Client: The target is a response regulator from Rheinheimera.

Target sequence: MTVRVLILDDSKICRIFLANYLQDLLPKAQIIQAESGDDAVAQAAKNDIQLAILDYNVPDLTGLLVANKIRQSQPGCELALLTANLMRSVEEQAEESGVRYYRKPITADVTRQILQDSHFI

Starting minibinder: RSSEEKLVYMLVQVAGADPEEVLSYARRIASASDEEAARLAREYGRRLGMDPEQVLAFLREYGRRQQ

Modelled complex:
């Protein structure tokens, strides 16, 4: 089974960094990129997604709202919030929603941790 | 090739980065105090349209691998 990873970030450079680290760590993964919350939800409705890595601050929705929407359509999808937003309220909301919280900058180490916590490596 | 070497190439394509300048900043940051490294990362981040903390993390790792 091919692992499909959805990444949501409105920054192309952030998506490039994250996709590059994901490809190094999980070379057979299929990476689906989204630049808005609505696009991410639409992609998750059209594809079996095993892991969604979501920035919190996107133009149209929050990453946490996107995570909750994806969970509704794909309850087995692993969910990770990866964000520069350091507000305690965001971290607490993620915890309450069962969405794992990770901090930017996007590095090989944080990407590895997300994959390990999701049981893909 | 390391992830960081591939990222330099992608930054050339996407942000117009100059590979020699990337290496120059990486070397300067490697020998800088934390305060000076942060200033360099802010300076270069503005040129590339990148968050300074992302620049700093990337250039520190790239500089480490170039040794």
């Amino acid at each position: 089974m091919t692992v499909r990873v959805l990444i949501l970030d409105d920054s192309k450079i952030c998506r490039i960094f994250l996709a590059n680290y994901l490809q190094d760590l999980l070379p057979k993964a299929q990476i689906i990129q989204a630049e808005s919350g609505d696009d991410a939800v639409a992609q998750a409705a059209k594809n079996d997604i095993q892991l969604a890595i979501l920035d919190y601050n996107v133009p149209d929705l929050t990453g946490l709202l996107v995570a909750n929407k994806i969970r509704q359509s794909q309850p087995g999808c692993e969910l990770a919030l990866l964000t520069a937003n350091l507000m305690r309220s965001v971290e607490e909301q993620a915890e309450e929603s069962g969405v794992r919280y990770y901090r930017k900058p996007i590095t090989a180490d944080v990407t590895r941790q997300i994959l390990q916590d999701s049981h893909f490596i | 090739r390391s992830s960081e070497e591939k990222l330099v190439y992608m930054l050339v394509q996407v942000a117009g980065a100059d590979p020699e300048e990337v290496l120059s900043y990486a070397r300067r940051i490697a020998s800088a105090s934390d305060e000076e490294a942060a200033r360099l990362a802010r300076e270069y981040g503005r040129r590339l349209g990148m968050d300074p903390e992302q620049v700093l993390a990337f250039l520190r790792e790239y500089g480490r691998r170039q040794q």

Consultant: Nothing here is measured in a lab; structures and outcomes alike are computed predictions.

Client: The first step edits the binder with E4T, L7N and L48W. What happens?

Consultant: In the binder's first helix, Glu4 hydrogen-bonds to target Tyr21, and Leu7 rests against target Ile16, Phe17, Asn20 and Tyr21. Binder Leu48 grazes target Ile13. The variant ranks far worse, with no reliable pose. Polar asparagine probably suits Leu7's largely greasy surroundings poorly.

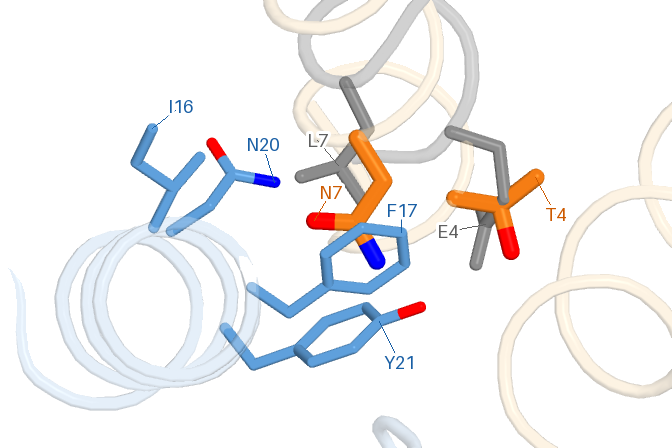
L7N and E4T are overlaid on the earlier pose near Phe17 and Tyr21, with old side chains gray, new ones orange and target residues blue. The close-ups each come from a single predicted structure, whose polar contacts are dashed; some don't hold up in repeat predictions, and the text doesn't count them.

Client: What about L11F and F58P?

Consultant: Binder Leu11 and Phe58, in helices one and four, both touch target Phe17. This ranks far worse, and the docking is uncertain. Proline removes an aromatic ring and may disrupt its helix.

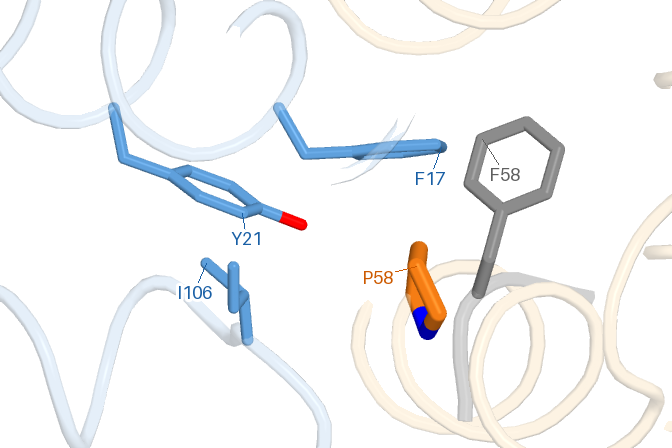
F58P is shown with target Phe17, Tyr21 and Ile106.

Client: And K6R, L7V and A57E?

Consultant: Binder Lys6 touches target Asn20 and forms a salt bridge with Asp24, Leu7 lies against the same helix, and Ala57 meets target Pro105. The result ranks far worse, without a dependable placement. Valine may be too short, or glutamate unwelcome beside nonpolar proline.

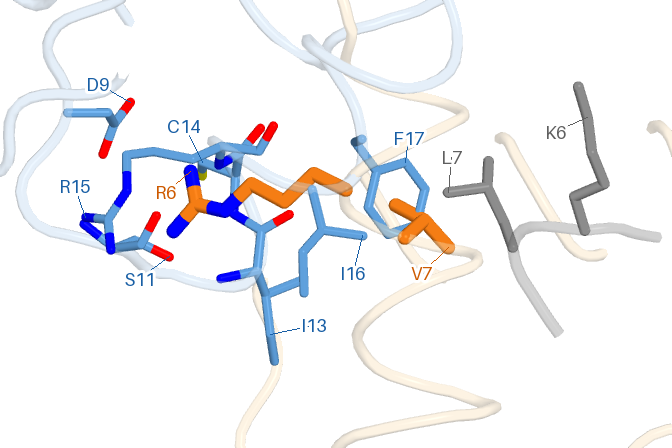
L7V and K6R are overlaid on the earlier pose, with target Ile13, Ile16 and Phe17.

Client: Suppose L7F comes with V14I?

Consultant: Binder Leu7 touches the target helix from Ile16 to Tyr21, and Val14 meets target Lys12 and Ile16. The pair ranks far worse and has no trustworthy pose. Both edits add bulk, so crowding is plausible.

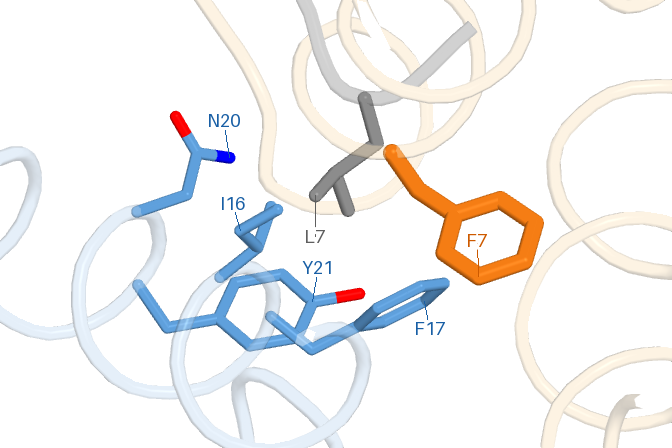
L7F is overlaid on the earlier pose beside target Phe17 and Tyr21.

Client: How about V14I, Q54E and A57L?

Consultant: Binder Val14 adjoins target Lys12 and Ile16. In helix four, Ala57 touches target Pro105, while Gln54 contacts Phe17, Pro105 and Ile106 and hydrogen-bonds to Ile106's backbone. This ranks far worse, with placement unresolved. Glutamate lacks glutamine's donor group, which could cost that bond.

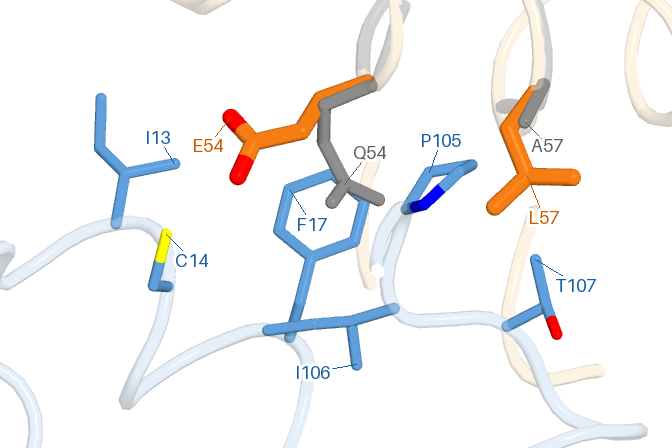
Q54E and A57L are overlaid on the earlier pose near target Pro105 and Ile106.

Client: What do L7V and M10V give?

Consultant: Binder Leu7 and Met10, a turn apart, share target Ile16, and Leu7 also reaches Phe17. They give a design that ranks far worse and docks unconvincingly. Valine branches next to the backbone, so two of them may weaken the helix.

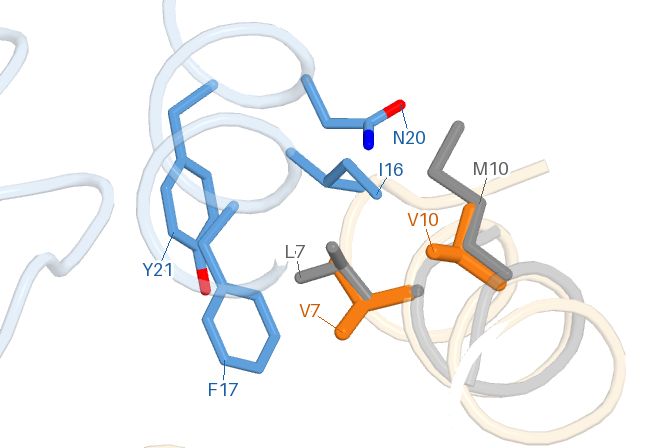
L7V and M10V appear with target Ile16, Phe17, Asn20 and Tyr21.

Client: And M10H with V14I?

Consultant: Binder Met10 and Val14 both lean on target Ile16. The combination ranks far worse, lacking a credible pose. Histidine's polar ring may fit badly there, but V14I is also common to three variants that rank worse.

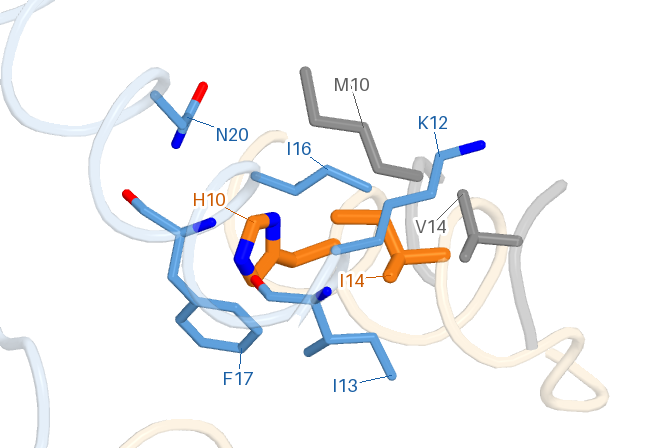
V14I and M10H are overlaid on the earlier pose near target Lys12 and Ile16.

Client: What about A15I and M50H?

Consultant: Binder Ala15 brushes target Ile13, and Met50, in a loop, covers Ile13 and Phe17. This ranks far worse, with no clear docking. Histidine may be a poor substitute for flexible, nonpolar methionine on that patch.

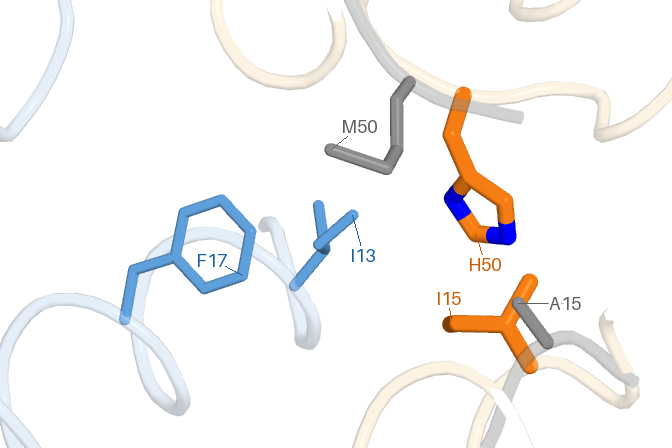
M50H and A15I are shown beside target Ile13 and Phe17.

Client: How do E4L, A15N and F58I fare?

Consultant: Binder Glu4 hydrogen-bonds to target Tyr21, Ala15 skims Ile13, and Phe58 meets Phe17. Together the edits rank far worse and leave the pose in doubt. Losing the contact between two aromatic rings is one possible cause.

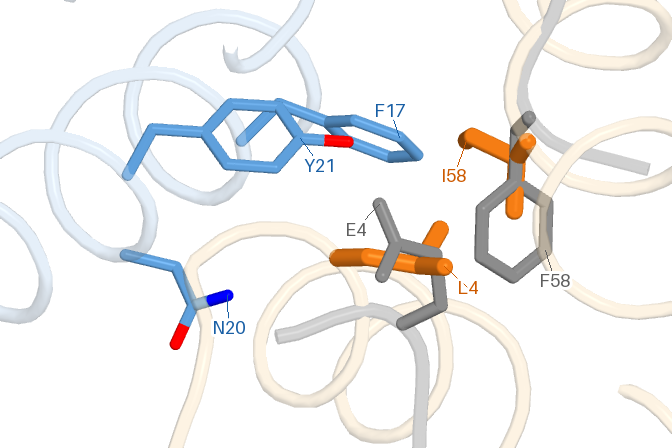
F58I and E4L are overlaid on the earlier pose near target Phe17 and Tyr21.

Client: How do S3V, E4L and G49H fare?

Consultant: Binder Ser3 touches target Tyr21 and hydrogen-bonds to Asp24, with a backbone hydrogen bond to Asn20. Glu4 bonds to Tyr21, and loop residue Gly49 grazes Ile13. This ranks better, and all three edits enter the running best.

Val3 now nestles against target Asn20, Tyr21 and Asp24, Leu4 only brushes Tyr21, and His49 makes no lasting contact. Close packing may be worth more than exposed hydrogen bonds, which compete with water, though no edit is isolated.

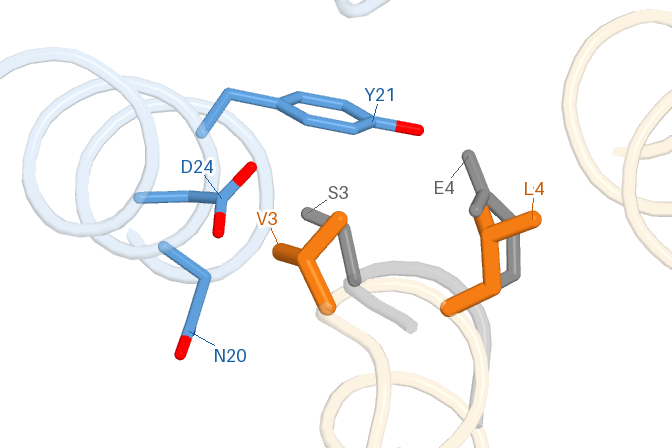
S3V and E4L are shown with target Asn20, Tyr21 and Asp24.

Client: On that design, what about L4A and L11F?

Consultant: Binder Leu4 hardly reaches target Tyr21, while Leu11 sits on Phe17. The variant ranks far worse and cannot be placed reliably. Given Leu4's small contact, crowding by the new ring is the likelier explanation.

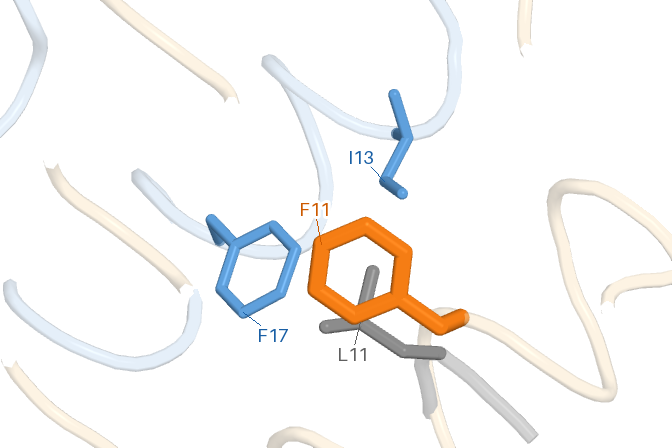
L11F appears beside target Ile13 and Phe17.

Client: And M10A with A15Q?

Consultant: Binder Met10 rests on target Ile16, and Ala15 skims Ile13. The pair ranks better and joins the running best.

Ala10 only grazes target Ile13 and Ile16, while Gln15 and Leu11 now press on Ile13. Binder Leu7 and Val14 lose Ile16, and Met50 loses Phe17. Perhaps the smaller residue lets the helix settle toward Ile13, where glutamine's carbon chain can reach, but the edits' contributions cannot be separated.

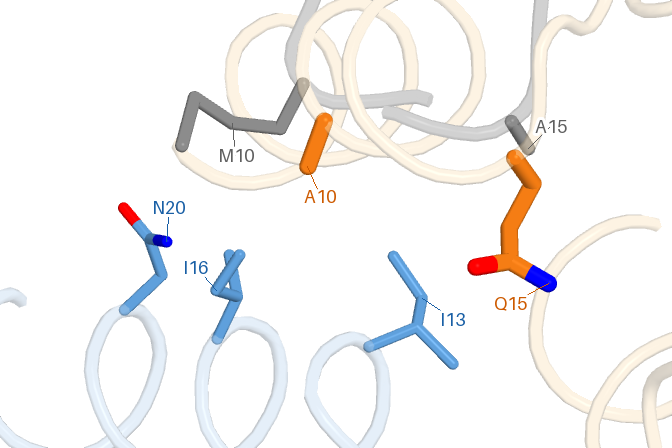
M10A and A15Q are shown with target Ile13, Ile16 and Asn20.

Client: What follows from L11F and Q54I?

Consultant: Binder Leu11 now spans target Ile13 and Phe17, while Gln54 touches Pro105 and Ile106 and keeps its hydrogen bond. The result ranks far worse, with uncertain docking. Isoleucine's side chain cannot make that bond, and L11F remains suspect.

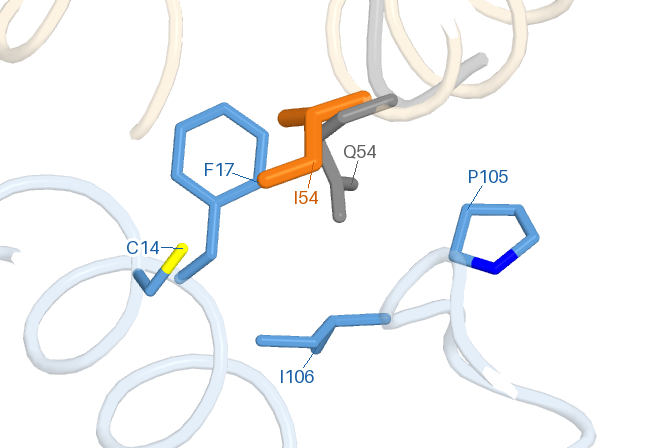
Q54I is shown near target Phe17, Pro105 and Ile106.

Client: And L7A with Q54M?

Consultant: Binder Leu7 contacts target Phe17, Asn20 and Tyr21, and Gln54 holds the Ile106 backbone. This ranks far worse, with no convincing pose. Alanine probably leaves a gap, and methionine offers glutamine's length without its amide.

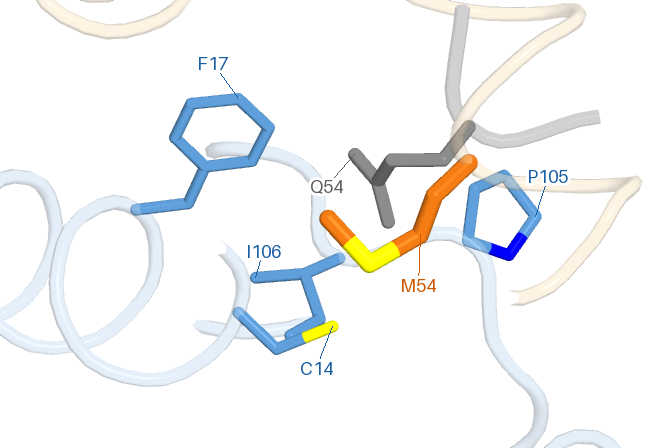
Q54M appears with target Phe17, Pro105 and Ile106.

Client: How about K6R, L7Y and A10F?

Consultant: Binder Lys6 now just brushes target Asn20, Leu7 meets Phe17, Asn20 and Tyr21, and Ala10 skims Ile13 and Ile16. The trio ranks far worse, its placement unreliable. Two added rings may push the helices apart.

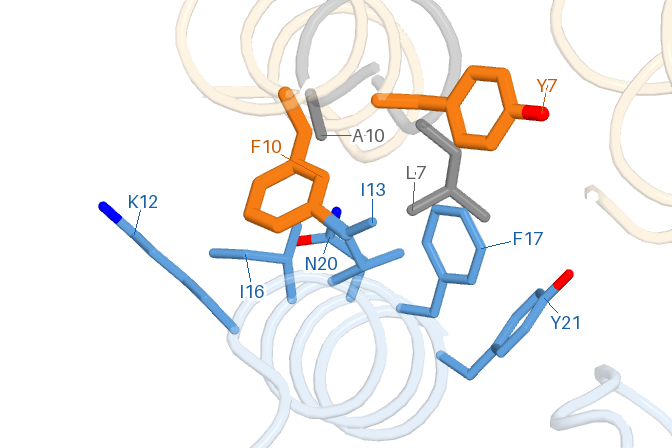
L7Y and A10F are shown near target Ile13, Ile16, Phe17 and Tyr21.

Client: What about Q54L and F58V?

Consultant: Binder Gln54 grips the target loop at Pro105 and Ile106, and Phe58 touches Phe17. These edits rank far worse and yield no dependable pose. Helix four presumably loses both its hydrogen bond and its aromatic contact.

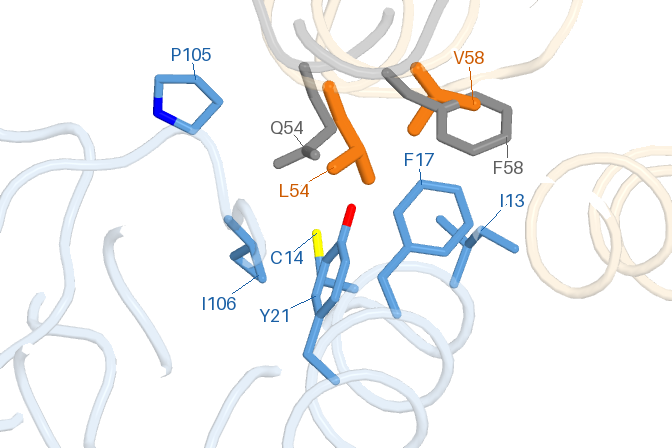
Q54L and F58V appear with target Phe17, Pro105 and Ile106.

Client: And V3L with F58Y?

Consultant: Binder Val3 lies against target Asn20, Tyr21 and Asp24, and Phe58 against Phe17. The design ranks worse. Leu3 and Tyr58 keep the same partners, so the contacts do not explain the drop.

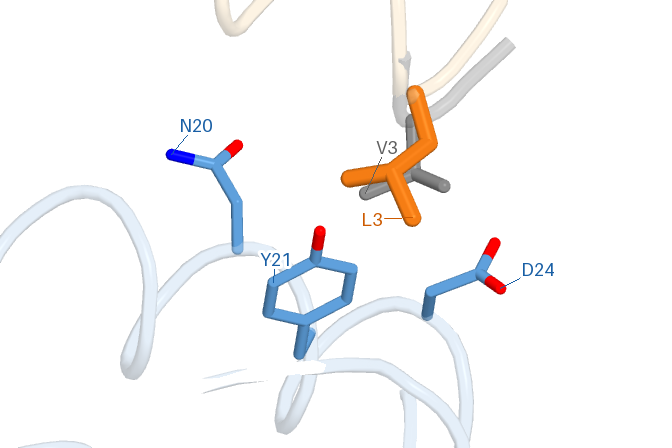
V3L is shown beside target Asn20, Tyr21 and Asp24.

Client: What do V3A, K6R and L7F do?

Consultant: Binder Val3, Lys6 and Leu7 all meet target Asn20, Lys6 only lightly. Val3 also touches Tyr21 and Asp24, and Leu7 touches Phe17 and Tyr21. The variant ranks far worse.

Arg6 forms a salt bridge with target Asp24, Phe7 keeps leucine's partners, and binder Met50 and Gln54 regain Phe17. Ala3, however, merely grazes Asp24. Lost packing there, or an awkward ring at position 7, may outweigh the additions.

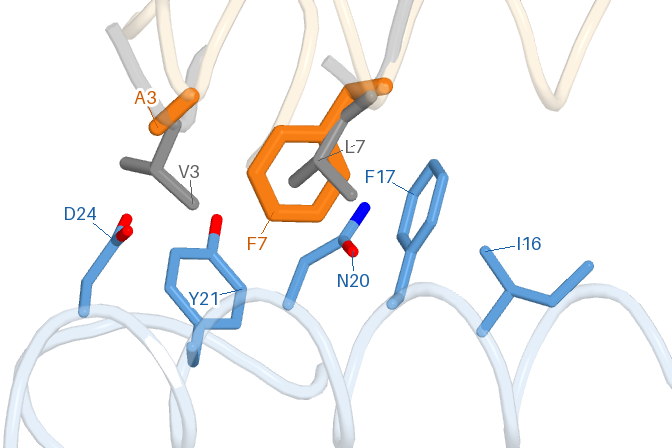
L7F and V3A appear with target Phe17, Asn20, Tyr21 and Asp24.

Client: And V3H with A10Q?

Consultant: Binder Val3 sits on target Asn20, Tyr21 and Asp24, while Ala10 skims Ile13 and Ile16. This ranks far worse. His3 keeps those partners and adds hydrogen bonds to Asp24 and, through the backbone, Asn20, while Gln10 reaches Ile16. But the pose shifts and binder Leu7 loses Tyr21, suggesting that the larger residues displace the helix.

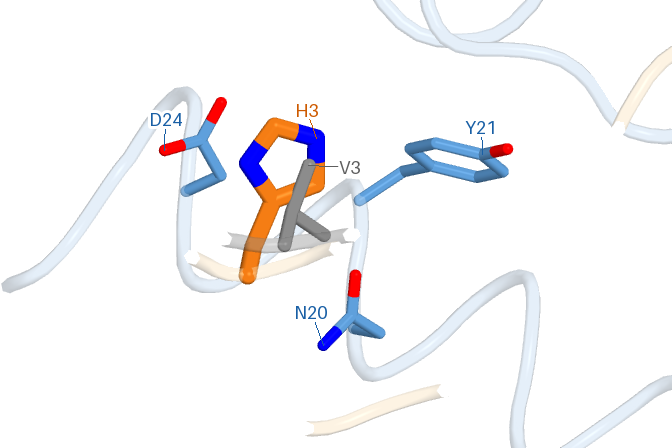
V3H is shown with target Asn20, Tyr21 and Asp24.

Client: Which design is best overall?

Consultant: The one carrying S3V, E4L, M10A, A15Q and G49H. It ranks far better than the start, and its predicted interface is confident.

Final sequence: RSVLEKLVYALVQVQGADPEEVLSYARRIASASDEEAARLAREYGRRLHMDPEQVLAFLREYGRRQQ

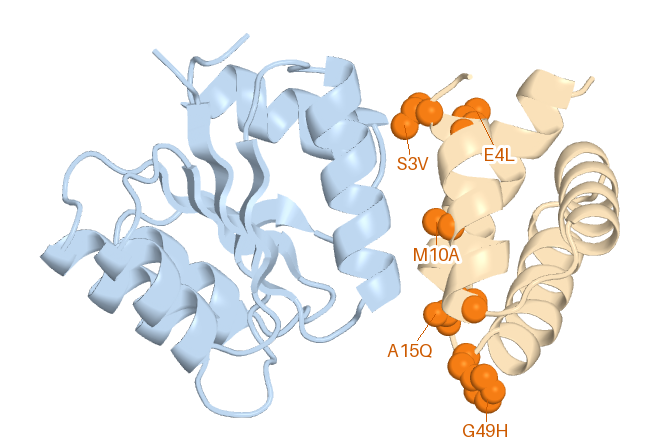
The whole final complex shows the target in pale blue, the binder in pale orange and the side chains that differ from the start as orange spheres.

Client: What does this target want from a binder?

Consultant: The predictions favor closely fitted, mostly nonpolar side chains along the target helix from Lys12 to Asp24. Compact binder Val3 covers target Asn20, Tyr21 and Asp24, while Leu7, Leu11 and Phe58 surround Phe17. Binder Leu11, Val14, Gln15 and Met50 gather around target Ile13, with small Ala10 apparently leaving room. At the target loop, they favor small Ala57 against Pro105 and the amide of Gln54 bonded to Ile106's backbone.

Every step combines edits, so individual preferences remain inferences. Still, the predictions argue against replacing binder Leu7, Gln54 or Phe58, enlarging Ala10, Leu11 or Val14, and giving up snug packing for an extra hydrogen bond or salt bridge at target Asp24.